# A review of nanobody changes against a tetratricopeptide repeat protein

The target was a tetratricopeptide repeat protein from Pseudomonadota. Its site was a largely hydrophobic helical surface bordered by loops carrying charged residues.

Target sequence: MRQVLEKLLQDGKDDALLRFTLGSICLQEADLETALAHVERAIAFDPDYSAAWKLRGAILHKLARFEEAIQVWREGRAVAERKGDLQAAKEIGVFLKRLERQCIAANRND

Starting nanobody (VHH): QVQLQESGGGLVQAGGSLRLSCAASGSISSSDIWGWYRQAPGKQREFVAISIGSFIDAAGSVKGRFTISRDNAKNTVYLQMNSLEPEDTAVYYCNVFTRGGPYWGQGTQVTVSA

In silico complex, binder last:
Amino acid sequence: MRQVLEKLLQDGKDDALLRFTLGSICLQEADLETALAHVERAIAFDPDYSAAWKLRGAILHKLARFEEAIQVWREGRAVAERKGDLQAAKEIGVFLKRLERQCIAANRND
Amino acid sequence: QVQLQESGGGLVQAGGSLRLSCAASGSISSSDIWGWYRQAPGKQREFVAISIGSFIDAAGSVKGRFTISRDNAKNTVYLQMNSLEPEDTAVYYCNVFTRGGPYWGQGTQVTVSA
């Protein structure tokens, strides 16, 4: 599937859903930087795309870019709340609280 | 939330045909990306076919024998499998990529006997 979607992208079919889908597939393949680039393009097409914000933070977390993941998930939760996407807001909130606690604990051990 | 239900699998002799169906419950857009995959015992799951808008395609190993189609009114995708070979024996999965993320079916067994 990835190769077919990449060909469609090269042929000029470029939108938020295609980018989000490629981001999801690249993440499954552990191609984290490519996944991040695609998800950022999905958000550029649609800044209110709650699932794309959630995925962007998850990719940054897998890259161990924790401060960036916190900022992205804070923005993503605000987007989800504004849109009334209560499930996305709740899921992002759980991830955010856990990561913030982790970062506070790490700072105390320094 | 989307649930996918595959049907139409079973046992068939080589050279035979089967038609798989995958029906979705929940919110599906006509722009969502449908796919068929398969997994043979001891192998990785492999791509079989894709439907995106009016565009369809199939993996090289099944091109010309397998055709994906969809009925947007029924939220259903099909896989027509012709000229089946024993090497086509696998569990077949449908999936859909929505704006909310991917959803997978539970799979349906296809067994092709010599």
């Amino acid at each position: 599937m990835r190769q077919v979607l990449e060909k469609l992208l090269q042929d000029g079919k470029d939108d938020a859903l295609l980018r989000f889908t490629l981001g999801s597939i690249c993440l499954q393949e552990a191609d984290l930087e490519t996944a991040l680039a695609h998800v950022e393009r999905a958000i550029a097409f649609d800044p209110d795309y709650s699932a794309a914000w959630k995925l962007r933070g998850a990719i940054l977390h897998k890259l161990a870019r924790f401060e960036e993941a916190i900022q992205v998930w804070r923005e993503g939760r605000a987007v989800a709340e504004r849109k009334g996407d209560l499930q996305a807001a709740k899921e992002i909130g759980v991830f955010l609280k856990r990561l913030e606690r982790q970062c506070i604990a790490a700072n105390r051990n320094d | 939330q989307v649930q996918l239900q595959e049907s139409g699998g079973g046992l068939v002799q080589a050279g035979g045909s089967l038609r798989l169906s995958c029906a979705a419950s929940g919110s599906i857009s006509s722009s969502d990306i449908w796919g068929w995959y398969r997994q043979a015992p001891g192998k990785q799951r492999e791509f079989v076919a894709i439907s995106i808008g009016s565009f369809i395609d199939a993996a090289g190993s099944v091109k010309g024998r397998f055709t994906i189609s969809r009925d947007n009114a029924k939220n259903t995708v099909y896989l027509q499998m012709n000229s089946l070979e024993p090497e086509d024996t696998a569990v077949y999965y449908c999936n859909v990529f929505t704006r909310g993320g991917p959803y997978w079916g539970q799979g349906t067994q296809v067994t092709v006997s010599a």

Numbering runs sequentially along each chain, not by an antibody scheme. At the start, binder Ile33, Tyr37, Phe47, Ile50, Ile52, Phe55 and Phe97 covered target Met1, Val4, Leu5, Leu8, Lys13, Thr21 and Ile25, while binder Arg99 reached target Asp46 and Tyr49. Every structure and binding effect here was computed by a predictive model, not measured.

## Ile33→Gln / Gly35→Leu

In CDR1, Ile33 rested on target Met1 and Thr21, and Gly35 grazed Met1. The candidate was far less likely to bind, by the model, and could not be placed reliably. Polarity in a greasy patch, crowding at position 35, or both may have been responsible.

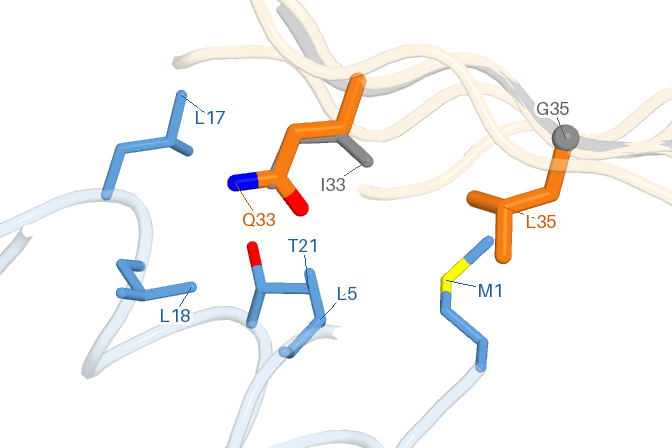
Ile33→Gln / Gly35→Leu overlaid on the earlier pose near target Met1 and Thr21, with old side chains gray, new ones orange and target residues blue. Only one of the repeated predictions is pictured each time, with dashes for its possible hydrogen bonds; a bond that most other predictions lack is treated as absent in the text.

## Gly35→Tyr / Gly101→Tyr

Gly35 and CDR3's Gly101 lay just within reach of target Met1 and Phe20, respectively. The calculation strongly disfavored the two tyrosines. No dependable complex emerged, perhaps because the rings lacked room or the backbone needed glycine's flexibility.

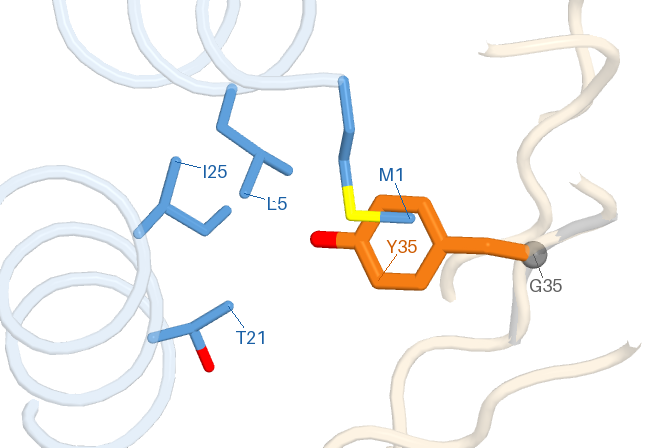
Gly35→Tyr overlaid on the earlier pose near target Met1, Leu5, Thr21 and Ile25.

## Ser31→Ala / Phe55→Trp

Ser31 in CDR1 brushed target Leu17, while Phe55 in CDR2 lay against target Val4 and Leu8. Together the changes were predicted to be very damaging. With no trustworthy binding mode, contacts could not explain the loss or assign it to either change.

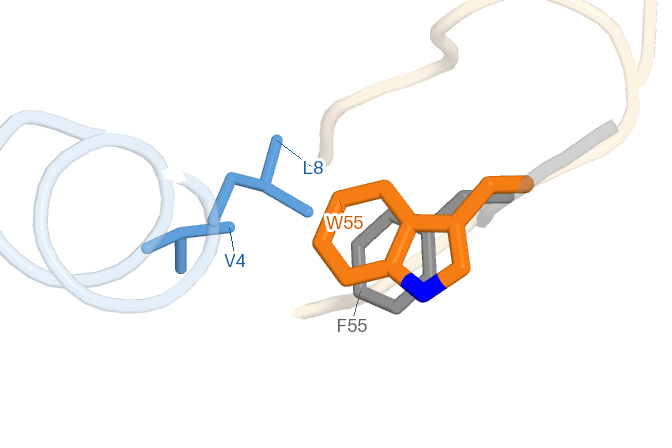
Phe55→Trp beside target Val4 and Leu8.

## Asp32→Tyr / Ile52→Arg

Asp32 in CDR1 scarcely reached target Leu17, and Ile52 in CDR2 contacted target Leu8 and Lys13. This candidate was favored by the calculation and became the current lead.

Tyr32 settled against target Leu17. Arg52 kept the Leu8 contact, hydrogen-bonded to the Lys13 backbone and formed a salt bridge with target Asp15. Binder Ile33 shifted onto target Leu5, Leu8 and Leu17. The ring probably suited leucine better than a carboxylate had, while arginine could span the hydrophobic patch and its polar rim.

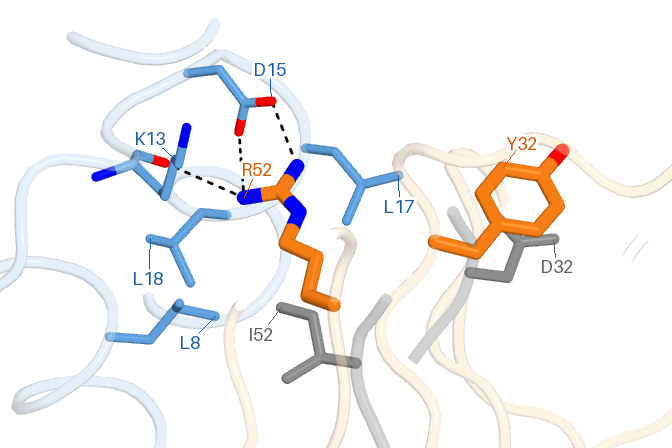
Asp32→Tyr / Ile52→Arg with target Leu8, Lys13, Asp15 and Leu17.

## Ile33→Arg

Ile33 now nestled among target Leu5, Leu8 and Leu17. Arginine there was expected to hurt severely. The model found no convincing placement, plausibly because a long, charged side chain was costly to bury among leucines.

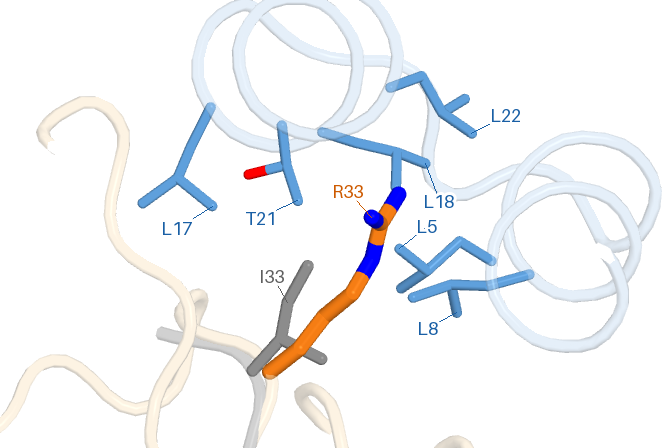
Ile33→Arg overlaid on the earlier pose among target Leu5, Leu8, Leu17 and Leu18.

## Gly100→Arg / Pro102→Ala

In CDR3, Gly100 skimmed target Phe20, and Pro102 had no consistent partner. The pair was predicted to be advantageous and was carried forward. Arg100 made a salt bridge with target Asp85, while Ala102 remained without a partner. The gain could have come from the charge pair or from altered loop flexibility.

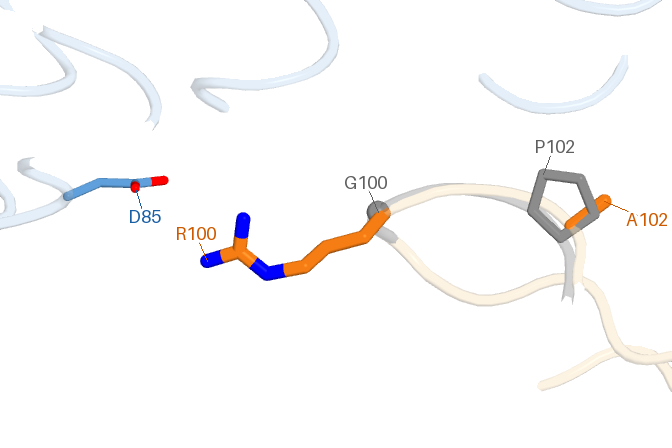
Gly100→Arg / Pro102→Ala with target Asp85.

## Tyr32→Ala

Tyr32 leaned on target Leu17. Trimming it left the nanobody much less likely to bind, by the model. Ala32 hardly reached that leucine, and binder Ile33 and Arg99 lost their contacts with it too, suggesting that the ring organized the surrounding packing.

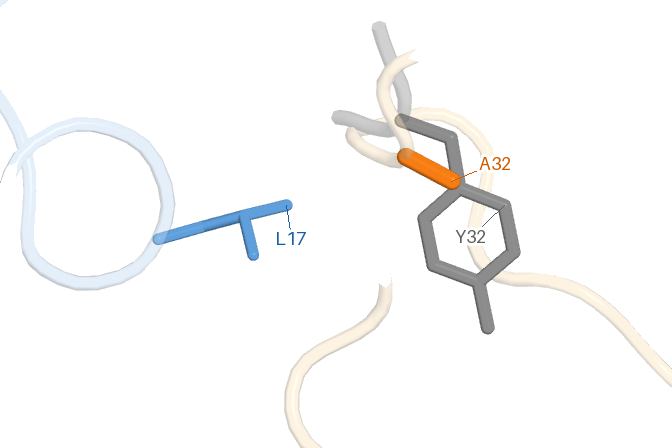
Tyr32→Ala beside target Leu17.

## Tyr32→Ala / Arg52→Ile

The same truncation beside target Leu17 was paired with reversal of Arg52, which engaged target Leu8, Lys13 and Asp15. The calculation disfavored this candidate. Ile52 touched Leu8 and Lys13 but offered neither hydrogen bond nor salt bridge. The loss was milder than with Ala32 alone, so Tyr32 may have mattered most in the arrangement adopted with Arg52.

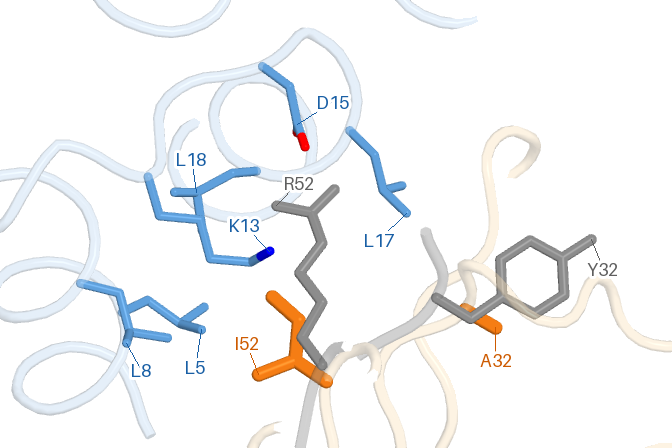
Tyr32→Ala / Arg52→Ile with target Leu8, Lys13, Asp15 and Leu17.

## Ile33→Tyr / Arg52→Lys

Ile33 occupied the target's leucine cluster, and Arg52 bonded to target Lys13 and Asp15. These changes were expected to hurt. Tyr33 kept the leucine contacts and added target Leu18, but Lys52 only grazed target Asp15 and Leu17. The extra packing apparently did not offset the lost polar bonds.

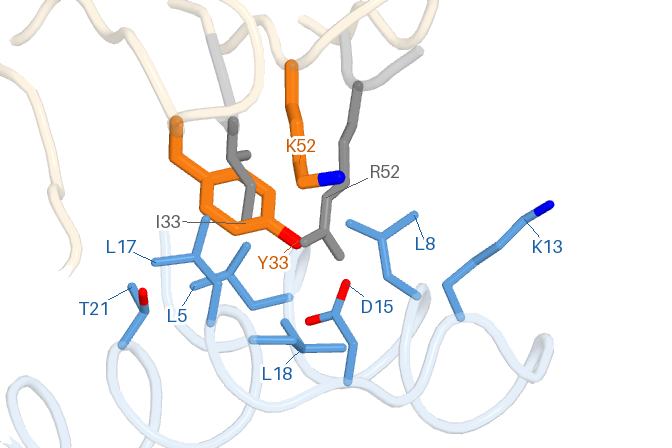
Ile33→Tyr / Arg52→Lys with target Leu5, Leu8, Asp15, Leu17 and Leu18.

## Ser31→Lys / Ile50→Gln

Ser31 sat at the edge of target Leu17, and Ile50 in CDR2 covered target Val4. The combination was predicted to be highly damaging, and its position on the target was uncertain. Either change could have brought unwelcome polarity against a hydrophobic residue.

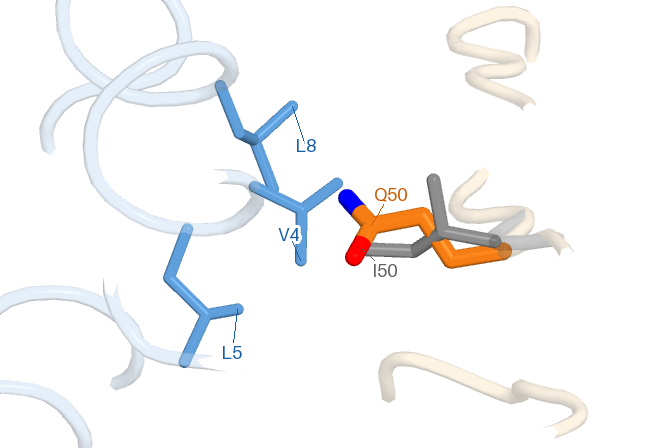
Ile50→Gln overlaid on the earlier pose near target Val4, Leu5 and Leu8.

## Ile33→Val / Asp57→Ser

Ile33 touched target Leu5, Leu8 and Leu17, while Asp57 in CDR2 formed a salt bridge with target Lys7. By the model, this candidate was less likely to bind than the current lead. Val33 retained only Leu5, and Ser57 traded the salt bridge for contact with target Val4. Shorter reach and lost charge may both have contributed.

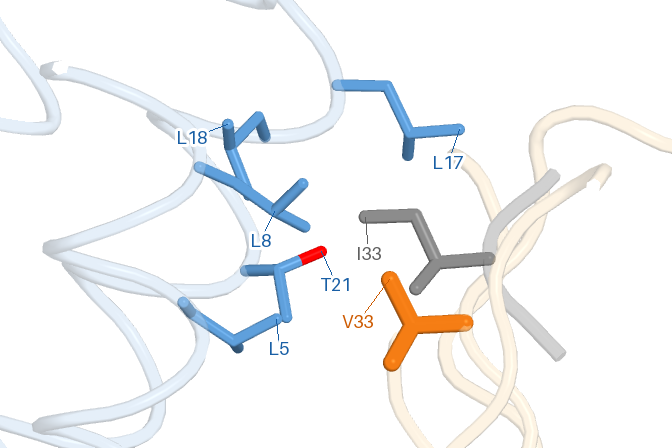
Ile33→Val among target Leu5, Leu8 and Leu17.

## Phe55→Leu / Arg100→Lys

Phe55 lay across target Leu8 and Asp11, and Arg100 paired with target Asp85. The replacements were disfavored by the calculation. Leu55 contacted target Leu8 and Lys13, while Lys100 lost the salt bridge and merely brushed target Phe20. Leucine may have covered the helix less well than a ring, though neither change was tested alone.

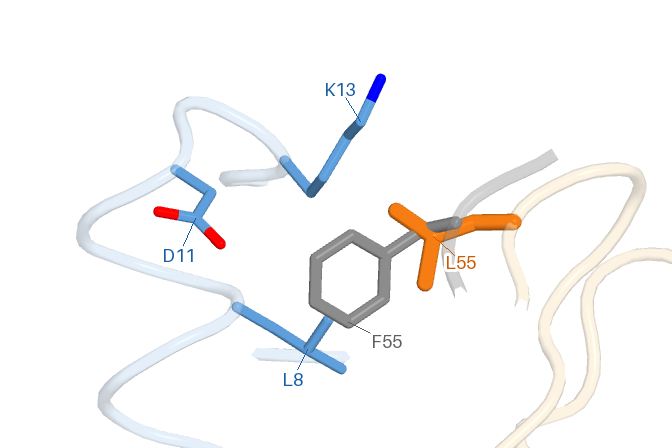
Phe55→Leu with target Leu8, Asp11 and Lys13.

## Arg99→Asp

Arg99 in CDR3 touched target Leu17 and Tyr49, made a backbone hydrogen bond to Tyr49 and paired with target Asp46. Reversing its charge was predicted to be damaging. Asp99 preserved the Tyr49 interactions but lost the others, probably because it was too short for Leu17 and carried the same charge as Asp46.

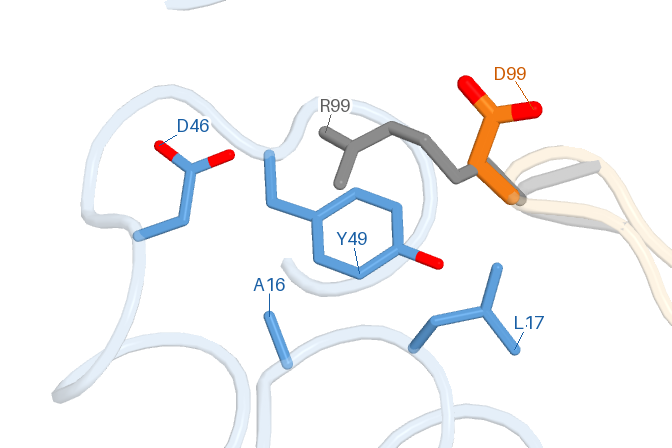
Arg99→Asp with target Leu17, Asp46 and Tyr49.

## Arg100→Thr

Arg100 held the salt bridge to target Asp85. Threonine was predicted to be tolerated, about level with the current lead, which kept its arginine. Thr100 made only glancing contact with target Phe20 and Ala51. The bridge therefore seemed dispensable, and the earlier gain may have owed more to replacing binder Gly100 or Pro102.

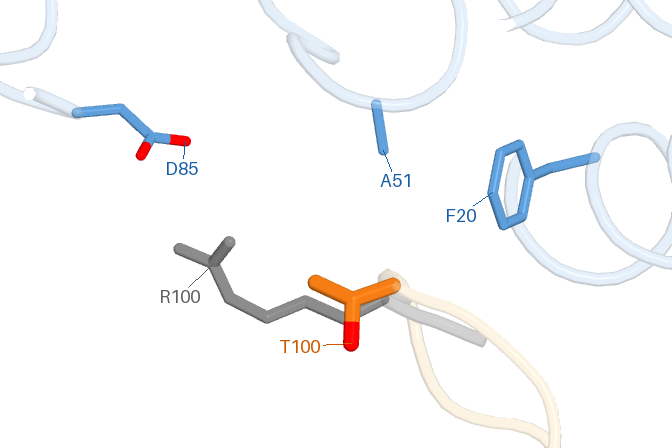
Arg100→Thr with target Phe20, Ala51 and Asp85.

## Ser31→Arg / Ile33→Pro

Ser31 bordered target Leu17, and Ile33 reached into the leucine cluster. The calculation heavily disfavored this candidate and gave it no reliable pose. Proline may have distorted CDR1 and disrupted its packing, although Arg31 could also have contributed.

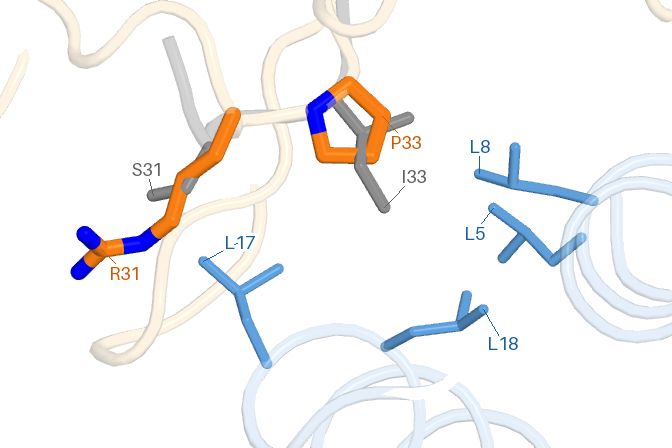
Ser31→Arg / Ile33→Pro overlaid on the earlier pose near target Leu5, Leu8 and Leu17.

## Phe97→Leu / Gly101→Asn

Phe97 in CDR3 spanned target Met1, Leu5, Thr21 and Ile25, while Gly101 lightly touched target Phe20. Changing both was expected to hurt greatly. No credible complex was found, possibly because leucine could not fill the ring's space or position 101 could not accommodate a side chain.

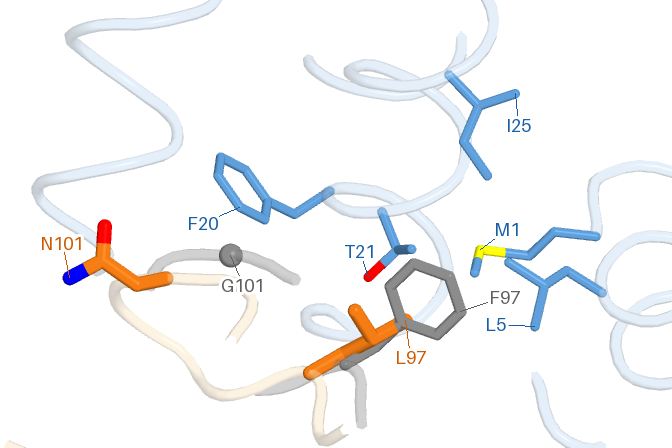
Phe97→Leu / Gly101→Asn with target Met1, Leu5, Phe20, Thr21 and Ile25.

## Arg52→Lys / Arg99→Lys

Arg52 and Arg99 paired with target Asp15 and Asp46, respectively. With two lysines, the nanobody was less likely to bind, by the model. Both salt bridges survived, but Lys52 lacked the hydrogen bond to the target's Lys13 backbone, and binder Tyr32, Ile33 and Phe97 each lost a leucine contact, though Ile33 gained target Leu18. Positive charge alone seemed insufficient, with arginine's reach and hydrogen bonding probably mattering at one or both positions.

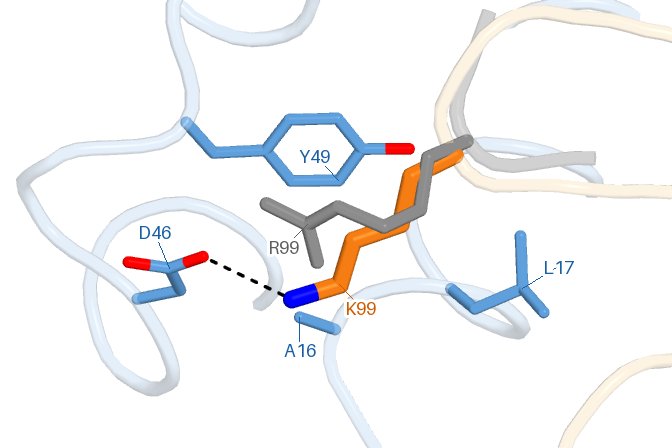
Arg99→Lys with target Leu17, Asp46 and Tyr49.

## Phe55→Trp

Phe55 rested on target Leu8 and Asp11. Tryptophan, introduced alone this time, was expected to help, and the candidate became the current lead.

Trp55 spread over target Val4, Lys7, Leu8 and Asp11 and hydrogen-bonded to Asp11, while binder Asp57 added packing against Lys7. The indole likely suited this helix by combining a broader face with a hydrogen-bond donor. Its earlier poor showing may have reflected the accompanying Ala31 or the absence of the changes adopted since.

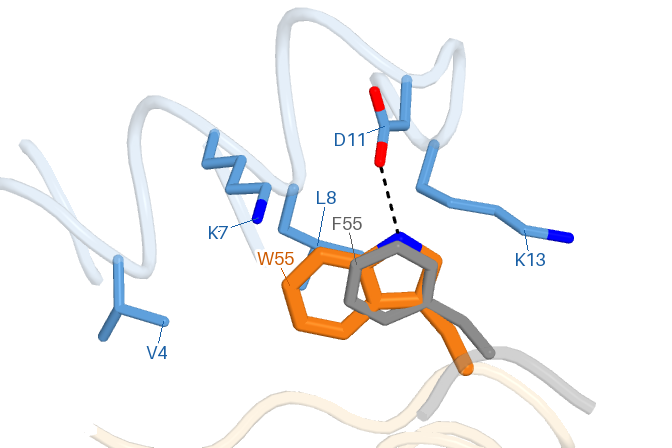
Phe55→Trp with target Val4, Lys7, Leu8 and Asp11.

## Arg52→Gln / Arg99→His

The two arginines still formed salt bridges with target Asp15 and Asp46. Replacing both was predicted to be severely damaging. Gln52 touched target Lys13 and hydrogen-bonded to Asp15, while His99 stayed against target Leu17 and Tyr49 without its predecessor's polar bonds. The loss exceeded that with two lysines, suggesting that the charge pairs mattered.

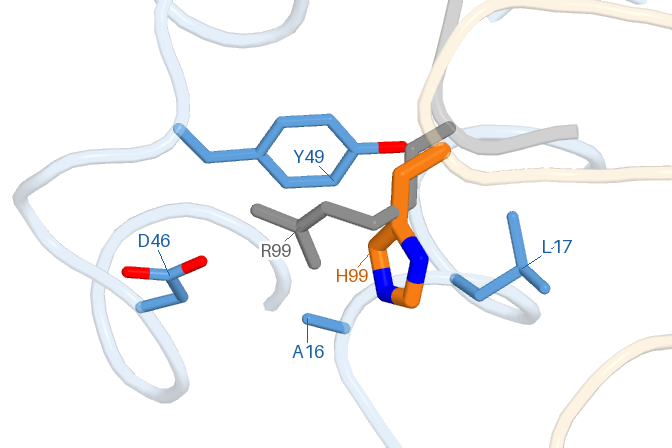
Arg99→His with target Leu17, Asp46 and Tyr49.

## Asp32→Tyr / Ile52→Arg / Phe55→Trp / Gly100→Arg / Pro102→Ala

The best design overall carried these five changes. By the model, it was far more likely to bind than the starting nanobody, and its interface was predicted with confidence.

Final sequence: QVQLQESGGGLVQAGGSLRLSCAASGSISSSYIWGWYRQAPGKQREFVAISRGSWIDAAGSVKGRFTISRDNAKNTVYLQMNSLEPEDTAVYYCNVFTRRGAYWGQGTQVTVSA

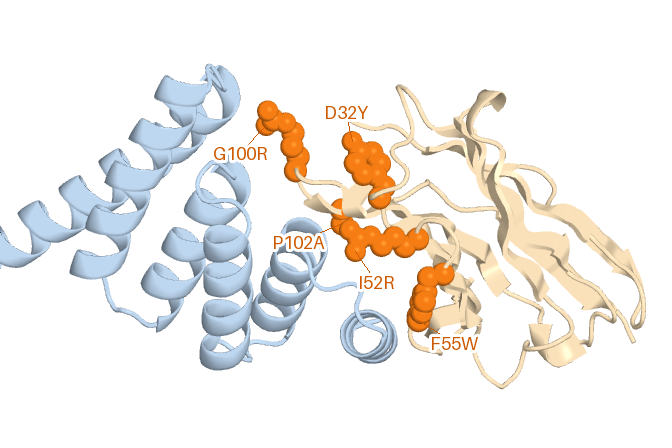
The final complex, with the target pale blue, the binder pale orange and side chains that differ from the start as orange spheres.

The predictions favored a hydrophobic center, with binder Ile33 among target Leu5, Leu8 and Leu17, binder Phe97 over target Met1, Leu5, Thr21 and Ile25, and binder Ile50 on target Val4. Framework Tyr37, Phe47 and Trp104 added contacts but were never varied. Single changes supported large aromatics on the flanks: Tyr32 against target Leu17, and Trp55 along the target's first helix once the other changes were in place.

Around that center, they favored complementary charges, with binder Arg52, Arg99 and Asp57 facing target Asp15, Asp46 and Lys7. The two arginines were preferred to two lysines, whereas position 100 accepted threonine about as well as arginine.

The predictions argued against arginine at binder position 33, alanine at 32 and aspartate at 99. Every other replacement of Ile33 was also disfavored, as were candidates that enlarged Gly35 or Gly101, altered Ser31, made Ile50 polar or shrank Phe97. Those cautions were less certain, because each came from paired changes.